# Reading the interface of a minibinder and a DUF1844 protein

The surface this binder covers combines a hydrophobic patch between helices, a proline-rich loop and a row of glutamates. It belongs to a DUF1844 domain-containing protein from an unclassified Acidobacteriota bacterium, and the sequence may represent just one domain. All structures and binding effects described here are computed, not measured.

Target sequence: MSLLTSAMFQMGLAARPGEPPPPPDLVAAQETIDLLLVLQEKTKGNLTKEEEEILNGGLYELRMAFVELNRRMGRPVR

Starting binder, 87 residues: SPEEELLIRLEIGTRIFVRFGRAEIERAARGTASLPEIESLIQQLRFHADALQEQAPDDPEVREIIAEIDEVLAGLEAARAEERRKQ

A model of the two together, with the target as the first chain:
Amino acid sequence: MSLLTSAMFQMGLAARPGEPPPPPDLVAAQETIDLLLVLQEKTKGNLTKEEEEILNGGLYELRMAFVELNRRMGRPVR
Amino acid sequence: SPEEELLIRLEIGTRIFVRFGRAEIERAARGTASLPEIESLIQQLRFHADALQEQAPDDPEVREIIAEIDEVLAGLEAARAEERRKQ
Repeated sequence: MSLLTSAMFQMGLAARPGEPPPPPDLVAAQETIDLLLVLQEKTKGNLTKEEEEILNGGLYELRMAFVELNRRMGRPVR
Repeated sequence: SPEEELLIRLEIGTRIFVRFGRAEIERAARGTASLPEIESLIQQLRFHADALQEQAPDDPEVREIIAEIDEVLAGLEAARAEERRKQ
């Protein structure tokens, strides 16, 4: 699931070996999360149990992290 | 402050990777683990533990988080060894 990994990097929550985490890009992260939500809907009923657990669990965690980052880092969503 | 923002991201990222790690340990127990996923989780958890130690080594809450990371790492390392044995 490279899109899950991309969102983690875009939120500054993952790092490549030997590098600091990239600065957060919450606009890009929002776009990646939106794409994952579309993918989740379009693949409904067509995933194995293991694939569903990974996608649904990963997407839940990304959405919770996105909200928490916006709140704790004080940037207006509106 | 940049230091506070990094610590927040490390805490959030750690929570996610701990949960992903525990889920992968469970998948390993039922024979559905992925060696590439195990390797990726070990790398990320080691990074987060090292970064937390560097940023706030004397914070008791950080020490508890690092201990939880170490517990999950031990489980992932055991799962990695077992998956390598199958190949």

The binder meets the target through its first and second helices and the loop joining them. Each design is made from, and compared with, the best one so far, called the parent.

## Around the binder's connecting loop

What does T32V/S40H do to the starting binder?

Result: The pair is predicted to improve binding. Binder Val32, in the loop, rests against target Glu50 as threonine did. On helix 2, His40 grazes target Thr5, where serine had no steady contact, and binder Arg27 gains a salt bridge to target Glu53. Neither change can be credited alone; both carry forward.

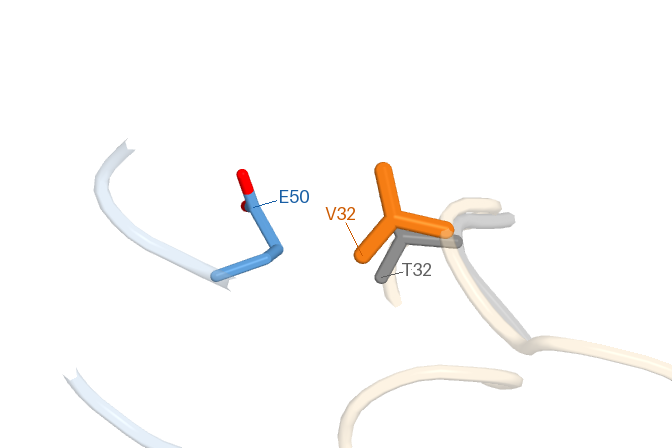
T32V beside target Glu50, with the old side chain gray, the new one orange and target residues blue. Here and below, any dashes link polar atoms that lie close in one sampled model; the text follows the consensus of the predictions, so the two can differ.

How does A23G/A29K/E37A fare?

Result: Predicted affinity is higher. Binder positions 23 and 29, in helix 1, have no steady target contact before or after, and Ala37 in helix 2 only brushes target Met1. These contacts do not explain the gain. All three changes join the parent.

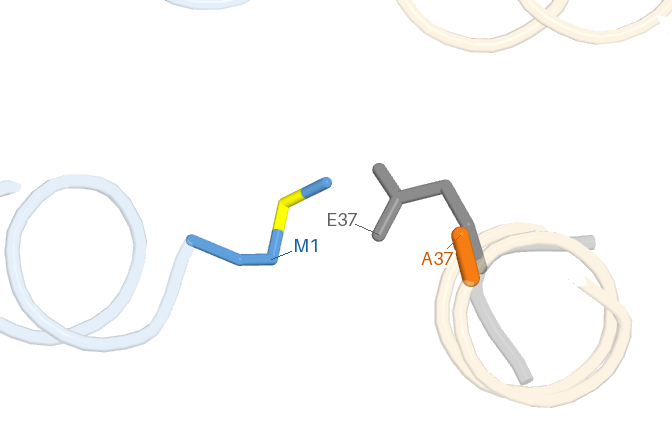
E37A near target Met1.

## The target's loop and neighboring helices

What follows from H48L in helix 2?

Result: This is a much poorer predicted binder. Binder His48 hydrogen-bonds to the backbone of target Leu13. Leucine's side chain cannot do so and finds no steady contact, which probably explains the loss. The bridge from binder Arg27 to target Glu53 also disappears.

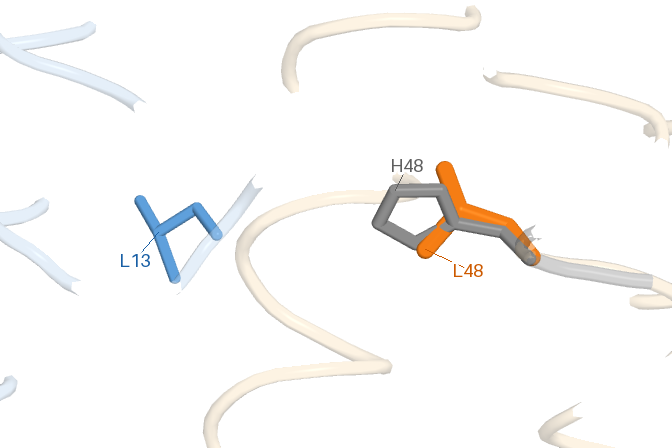
H48L beside target Leu13.

What is the effect of G13S in helix 1?

Result: It is predicted to impair binding severely. Binder Gly13 lightly touches target Leu13, while the serine design yields no reliable bound structure. The helix may lie too close to the target here to admit even a small side chain.

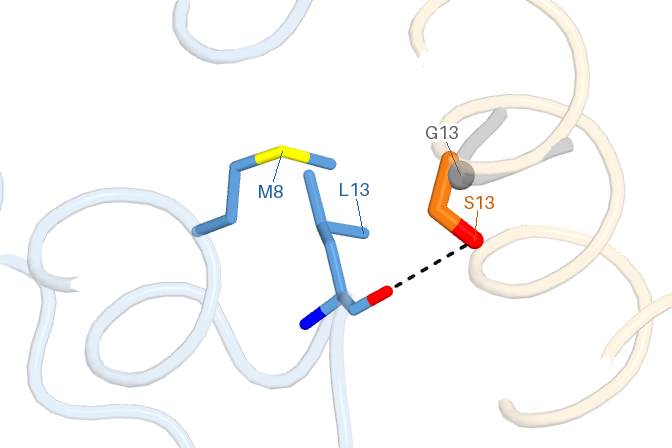
G13S with target Met8 and Leu13.

And R9L, earlier in the same helix?

Result: The change is expected to reduce affinity greatly. Binder Arg9 hydrogen-bonds to the backbone of target Gly12 and lies against Gly12, Leu13, Pro24 and Leu69. Leucine touches target Leu13, Leu69 and Met73 but gives up the hydrogen bond, and binder Arg15 loses its bridge to target Glu68. Hydrophobic contact apparently cannot replace arginine's reach and polar tip.

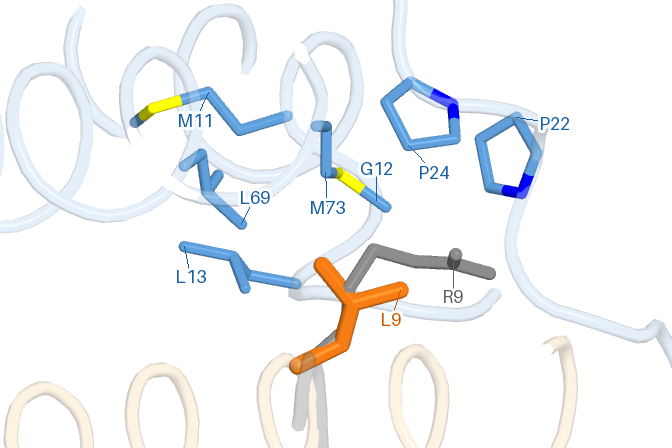
R9L among target Gly12, Leu13, Pro24, Leu69 and Met73.

What happens with F17M?

Result: Predicted affinity is far lower. Binder Phe17, on helix 1, spans target Met8 and Ala14, whereas methionine keeps only Met8. A broad, rigid ring seems to fill this space better than a flexible chain, even though binder Arg15 gains a salt bridge to target Glu61.

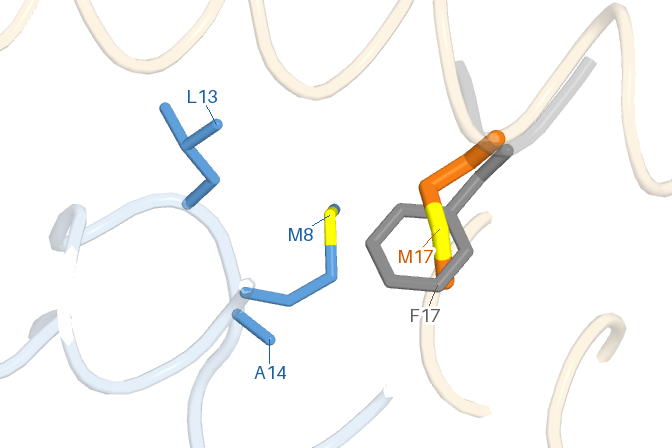
F17M with target Met8, Leu13 and Ala14.

How does I12N/R30D/H48Y compare with the parent?

Result: It is expected to be a far weaker binder, and its position on the target is uncertain. In the parent, Ile12 nestles among target Leu13, Ala65, Glu68 and Leu69, Arg30 pairs with target Glu50 and Glu53, and His48 bonds to the target's loop. A polar group in the hydrophobic patch, an acid facing acids or a bulkier ring could each be responsible.

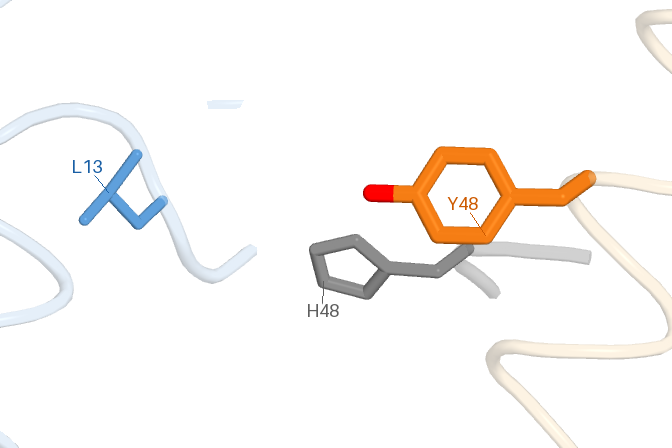
H48Y near target Leu13, with the variant laid onto the earlier design's pose.

What does E5L do near the start of helix 1?

Result: It is predicted to impair binding greatly, leaving no dependable model of the complex. Binder Glu5 lies against target Met73, a neighbor that might seem to suit leucine. That contact does not explain the outcome.

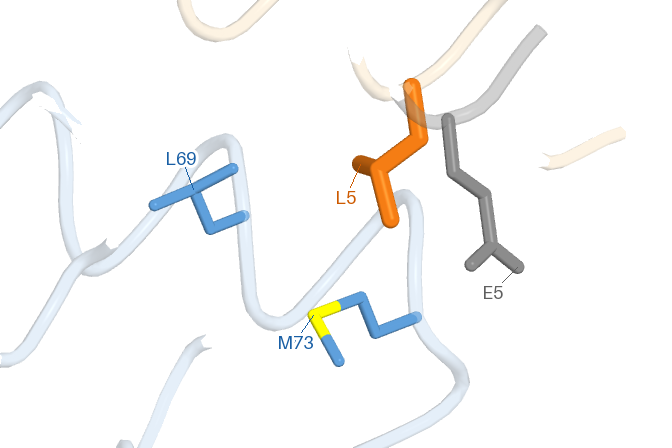
E5L near target Leu69 and Met73.

What about V32H/Q44M?

Result: This design is a much poorer predicted binder. Binder His32 keeps the contact with target Glu50. On helix 2, Gln44 touches target Ala14 and hydrogen-bonds to the backbone of Ala15, whereas Met44 only skims Phe9, Ala14 and Ala15.

Nearby contacts shift too. Binder Arg9 and His40 gain hydrogen bonds to target Pro22 and Thr5, respectively, and binder Leu10 meets Pro21, while binder Gln43 and Phe47 lose Pro17 and Pro21. Losing glutamine's bond is a plausible cause, but the two changes are not separated.

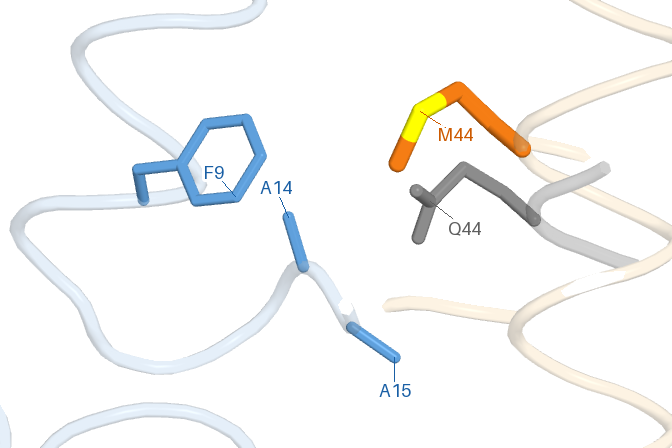
Q44M with target Phe9, Ala14 and Ala15.

## The middle of the interface

What comes of I16V in helix 1?

Result: The change is expected to enhance affinity. Binder Ile16 touches target Met8 and Glu61; valine, one carbon smaller, retains only Met8. Binder Arg15 switches its salt bridge from target Glu68 to Glu61, and binder Glu11 pairs with target Arg72. The smaller side chain may let these charges settle more favorably. This design becomes the parent.

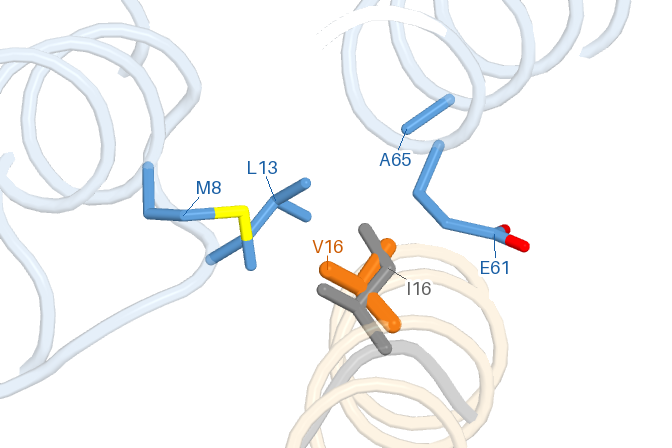
I16V among target Met8, Leu13, Glu61 and Ala65.

What does R15G/F17P do on either side of that valine?

Result: Predicted affinity is much lower, and no convincing complex emerges. The changes remove the arginine that pairs with target Glu61 and the ring that covers Met8 and Ala14. Glycine and proline also tend to destabilize helices, so the binder's fold may suffer.

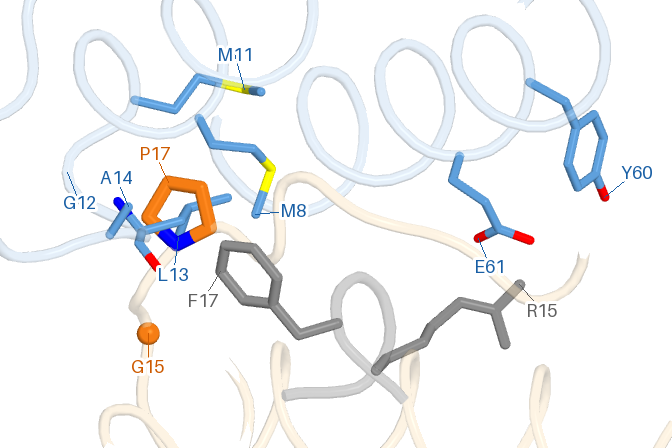
R15G/F17P near target Met8, Ala14 and Glu61, with the variant laid onto the earlier design's pose.

How does Q44F fare?

Result: It is predicted to impair binding sharply. Binder Phe44 contacts target Thr5, Phe9 and Ala14 but cannot make glutamine's hydrogen bond to Ala15. Binder Arg15 also loses its bridge to target Glu61. The added hydrophobic contact does not appear to compensate.

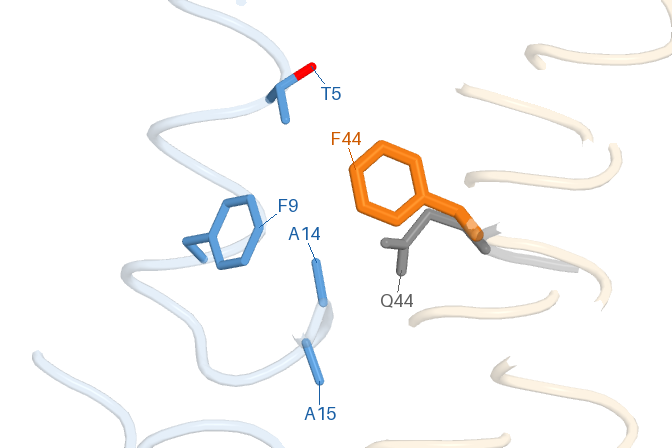
Q44F with target Thr5, Phe9, Ala14 and Ala15.

And Q44Y, with a hydroxyl on the ring?

Result: This too is expected to be a far weaker binder. Binder Tyr44 rests on target Thr5, losing both Ala14 and the bond to Ala15. Being able to hydrogen-bond is evidently insufficient; glutamine's length and geometry probably matter.

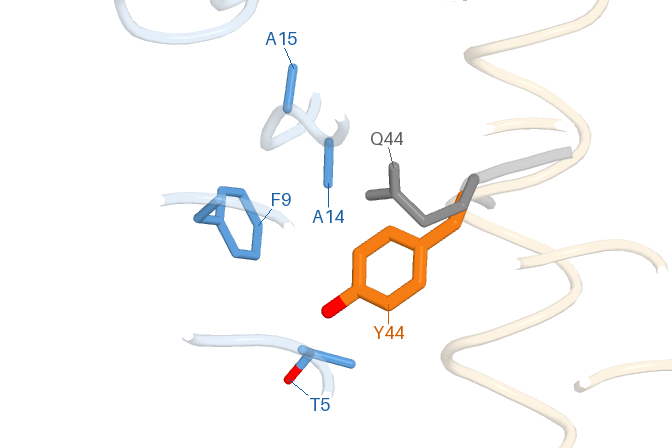
Q44Y with target Thr5, Phe9, Ala14 and Ala15.

What is the effect of R9K/I12V/Q44K?

Result: Together they are expected to reduce affinity greatly, with no trustworthy placement on the target. Lysines replace the binder residues that bond to the backbone of target Gly12 and Ala15, and valine offers less bulk against target Leu13 and Leu69. Any of these could contribute.

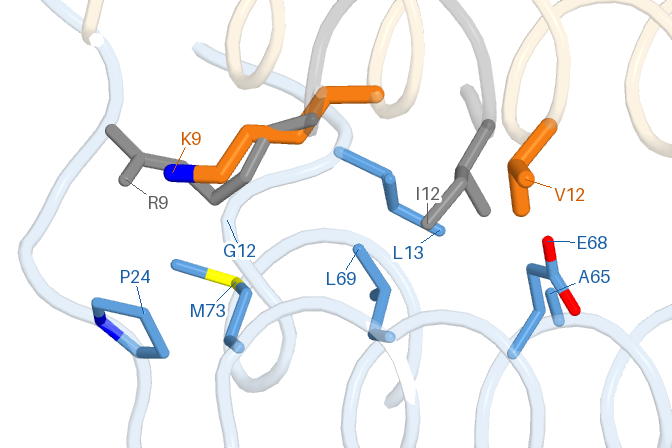
R9K/I12V with target Gly12, Leu13, Pro24, Ala65, Glu68 and Leu69.

What happens with F20L/F47H?

Result: Predicted affinity falls far below the parent's. On helix 1, Phe20 lies against target Gly58 and Glu61, which leucine hardly reaches. On helix 2, Phe47 covers target Ala15 and Pro21, while histidine keeps only Ala15. Large rings suit the flat surfaces of glycine and proline, although neither change is tested alone.

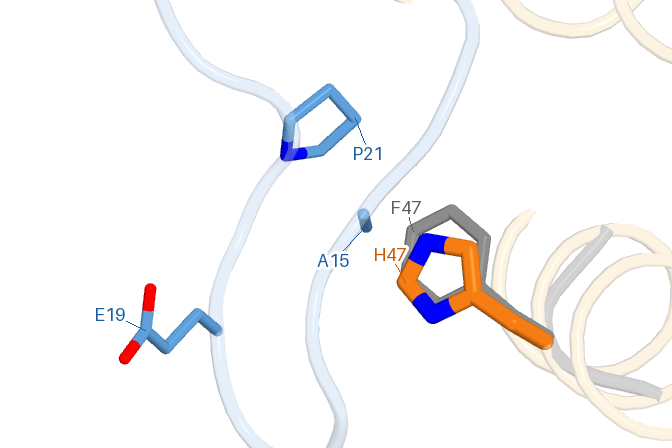
F47H near target Ala15, Glu19 and Pro21.

How does G13Y/R15N/R30K compare?

Result: It is a far poorer predicted binder, with no well-defined bound arrangement. Tyrosine brings bulk where binder Gly13 just touches target Met8 and Leu13, and asparagine lacks the charge that pairs with target Glu61. Lys30 stays positive, like the arginine that bridges target Glu50 and Glu53 close to Lys49. Crowding at position 13 would agree with G13S, but remains an inference.

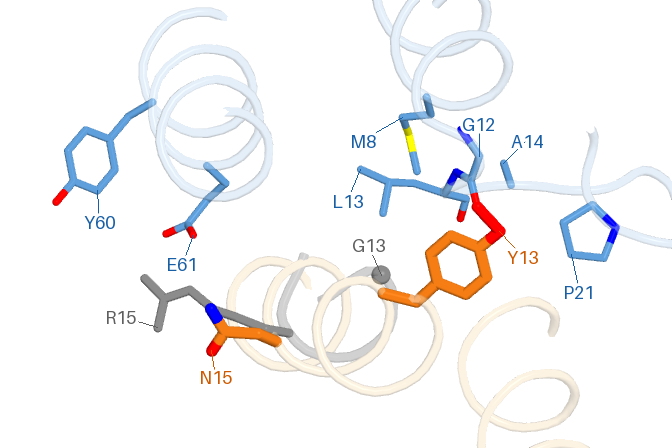
G13Y/R15N near target Met8, Leu13 and Glu61.

## The rim of the interface

What does I8W do in helix 1?

Result: Predicted affinity is lower. Binder Ile8 sits against target Arg72 and Met73, and tryptophan adds Leu69. Binder Arg9 gains a hydrogen bond to the backbone of target Pro22 but stops packing against Gly12. Binder Glu5 loses target Met73, and binder Glu11 loses its bridge to Arg72. The large ring seems to displace its neighbors.

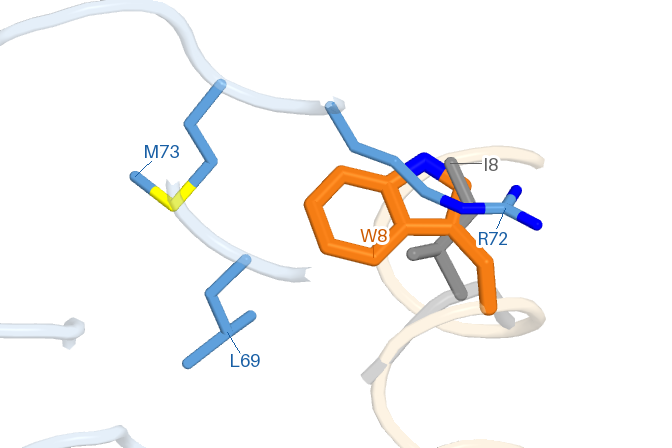
I8W with target Leu69, Arg72 and Met73.

What about Q43L in helix 2?

Result: Predicted affinity is essentially unchanged, and the parent stays. Both side chains lean on target Pro17, suggesting that this contact does not need glutamine's amide.

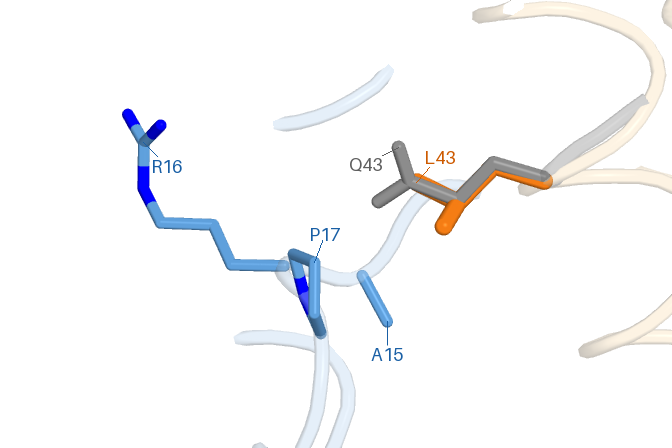
Q43L with target Ala15, Arg16 and Pro17.

## What this target wants from a binder

The best design carries I16V/A23G/A29K/T32V/E37A/S40H. It is expected to be a much stronger binder than the starting sequence, and its interface is modelled with confidence.

Final binder sequence: SPEEELLIRLEIGTRVFVRFGRGEIERAKRGVASLPAIEHLIQQLRFHADALQEQAPDDPEVREIIAEIDEVLAGLEAARAEERRKQ

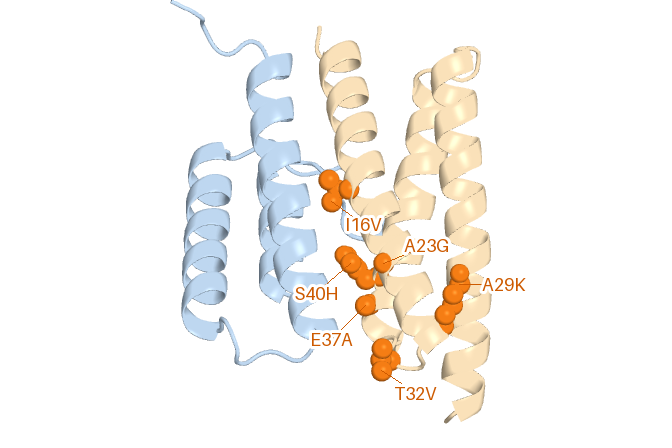
The final complex, with the target pale blue, the binder pale orange and side chains that differ from the start as orange spheres.

The predictions favor polar side chains that reach the backbone of the target's loop: binder Arg9 to Gly12, Gln44 to Ala15 and His48 to Leu13. Around them, they favor a close hydrophobic fit, with binder Phe17 over target Met8 and Ala14, the smaller Val16 against Met8, Ile8 beside Met73, and glycine at position 13. Binder Glu5 is also worth retaining, for unclear reasons, while position 43 accepts glutamine or leucine.

Support for binder Ile12, Phe20 and Phe47 comes only from combined changes. The same holds for Arg15 and Arg30, which, with Arg19 and Arg27, place positive charge against the target's glutamates.

The predictions argue against adding bulk at binder positions 8 and 13, putting helix breakers in the middle of helix 1, and trading the hydrogen bonds to the target's backbone for hydrophobic contact.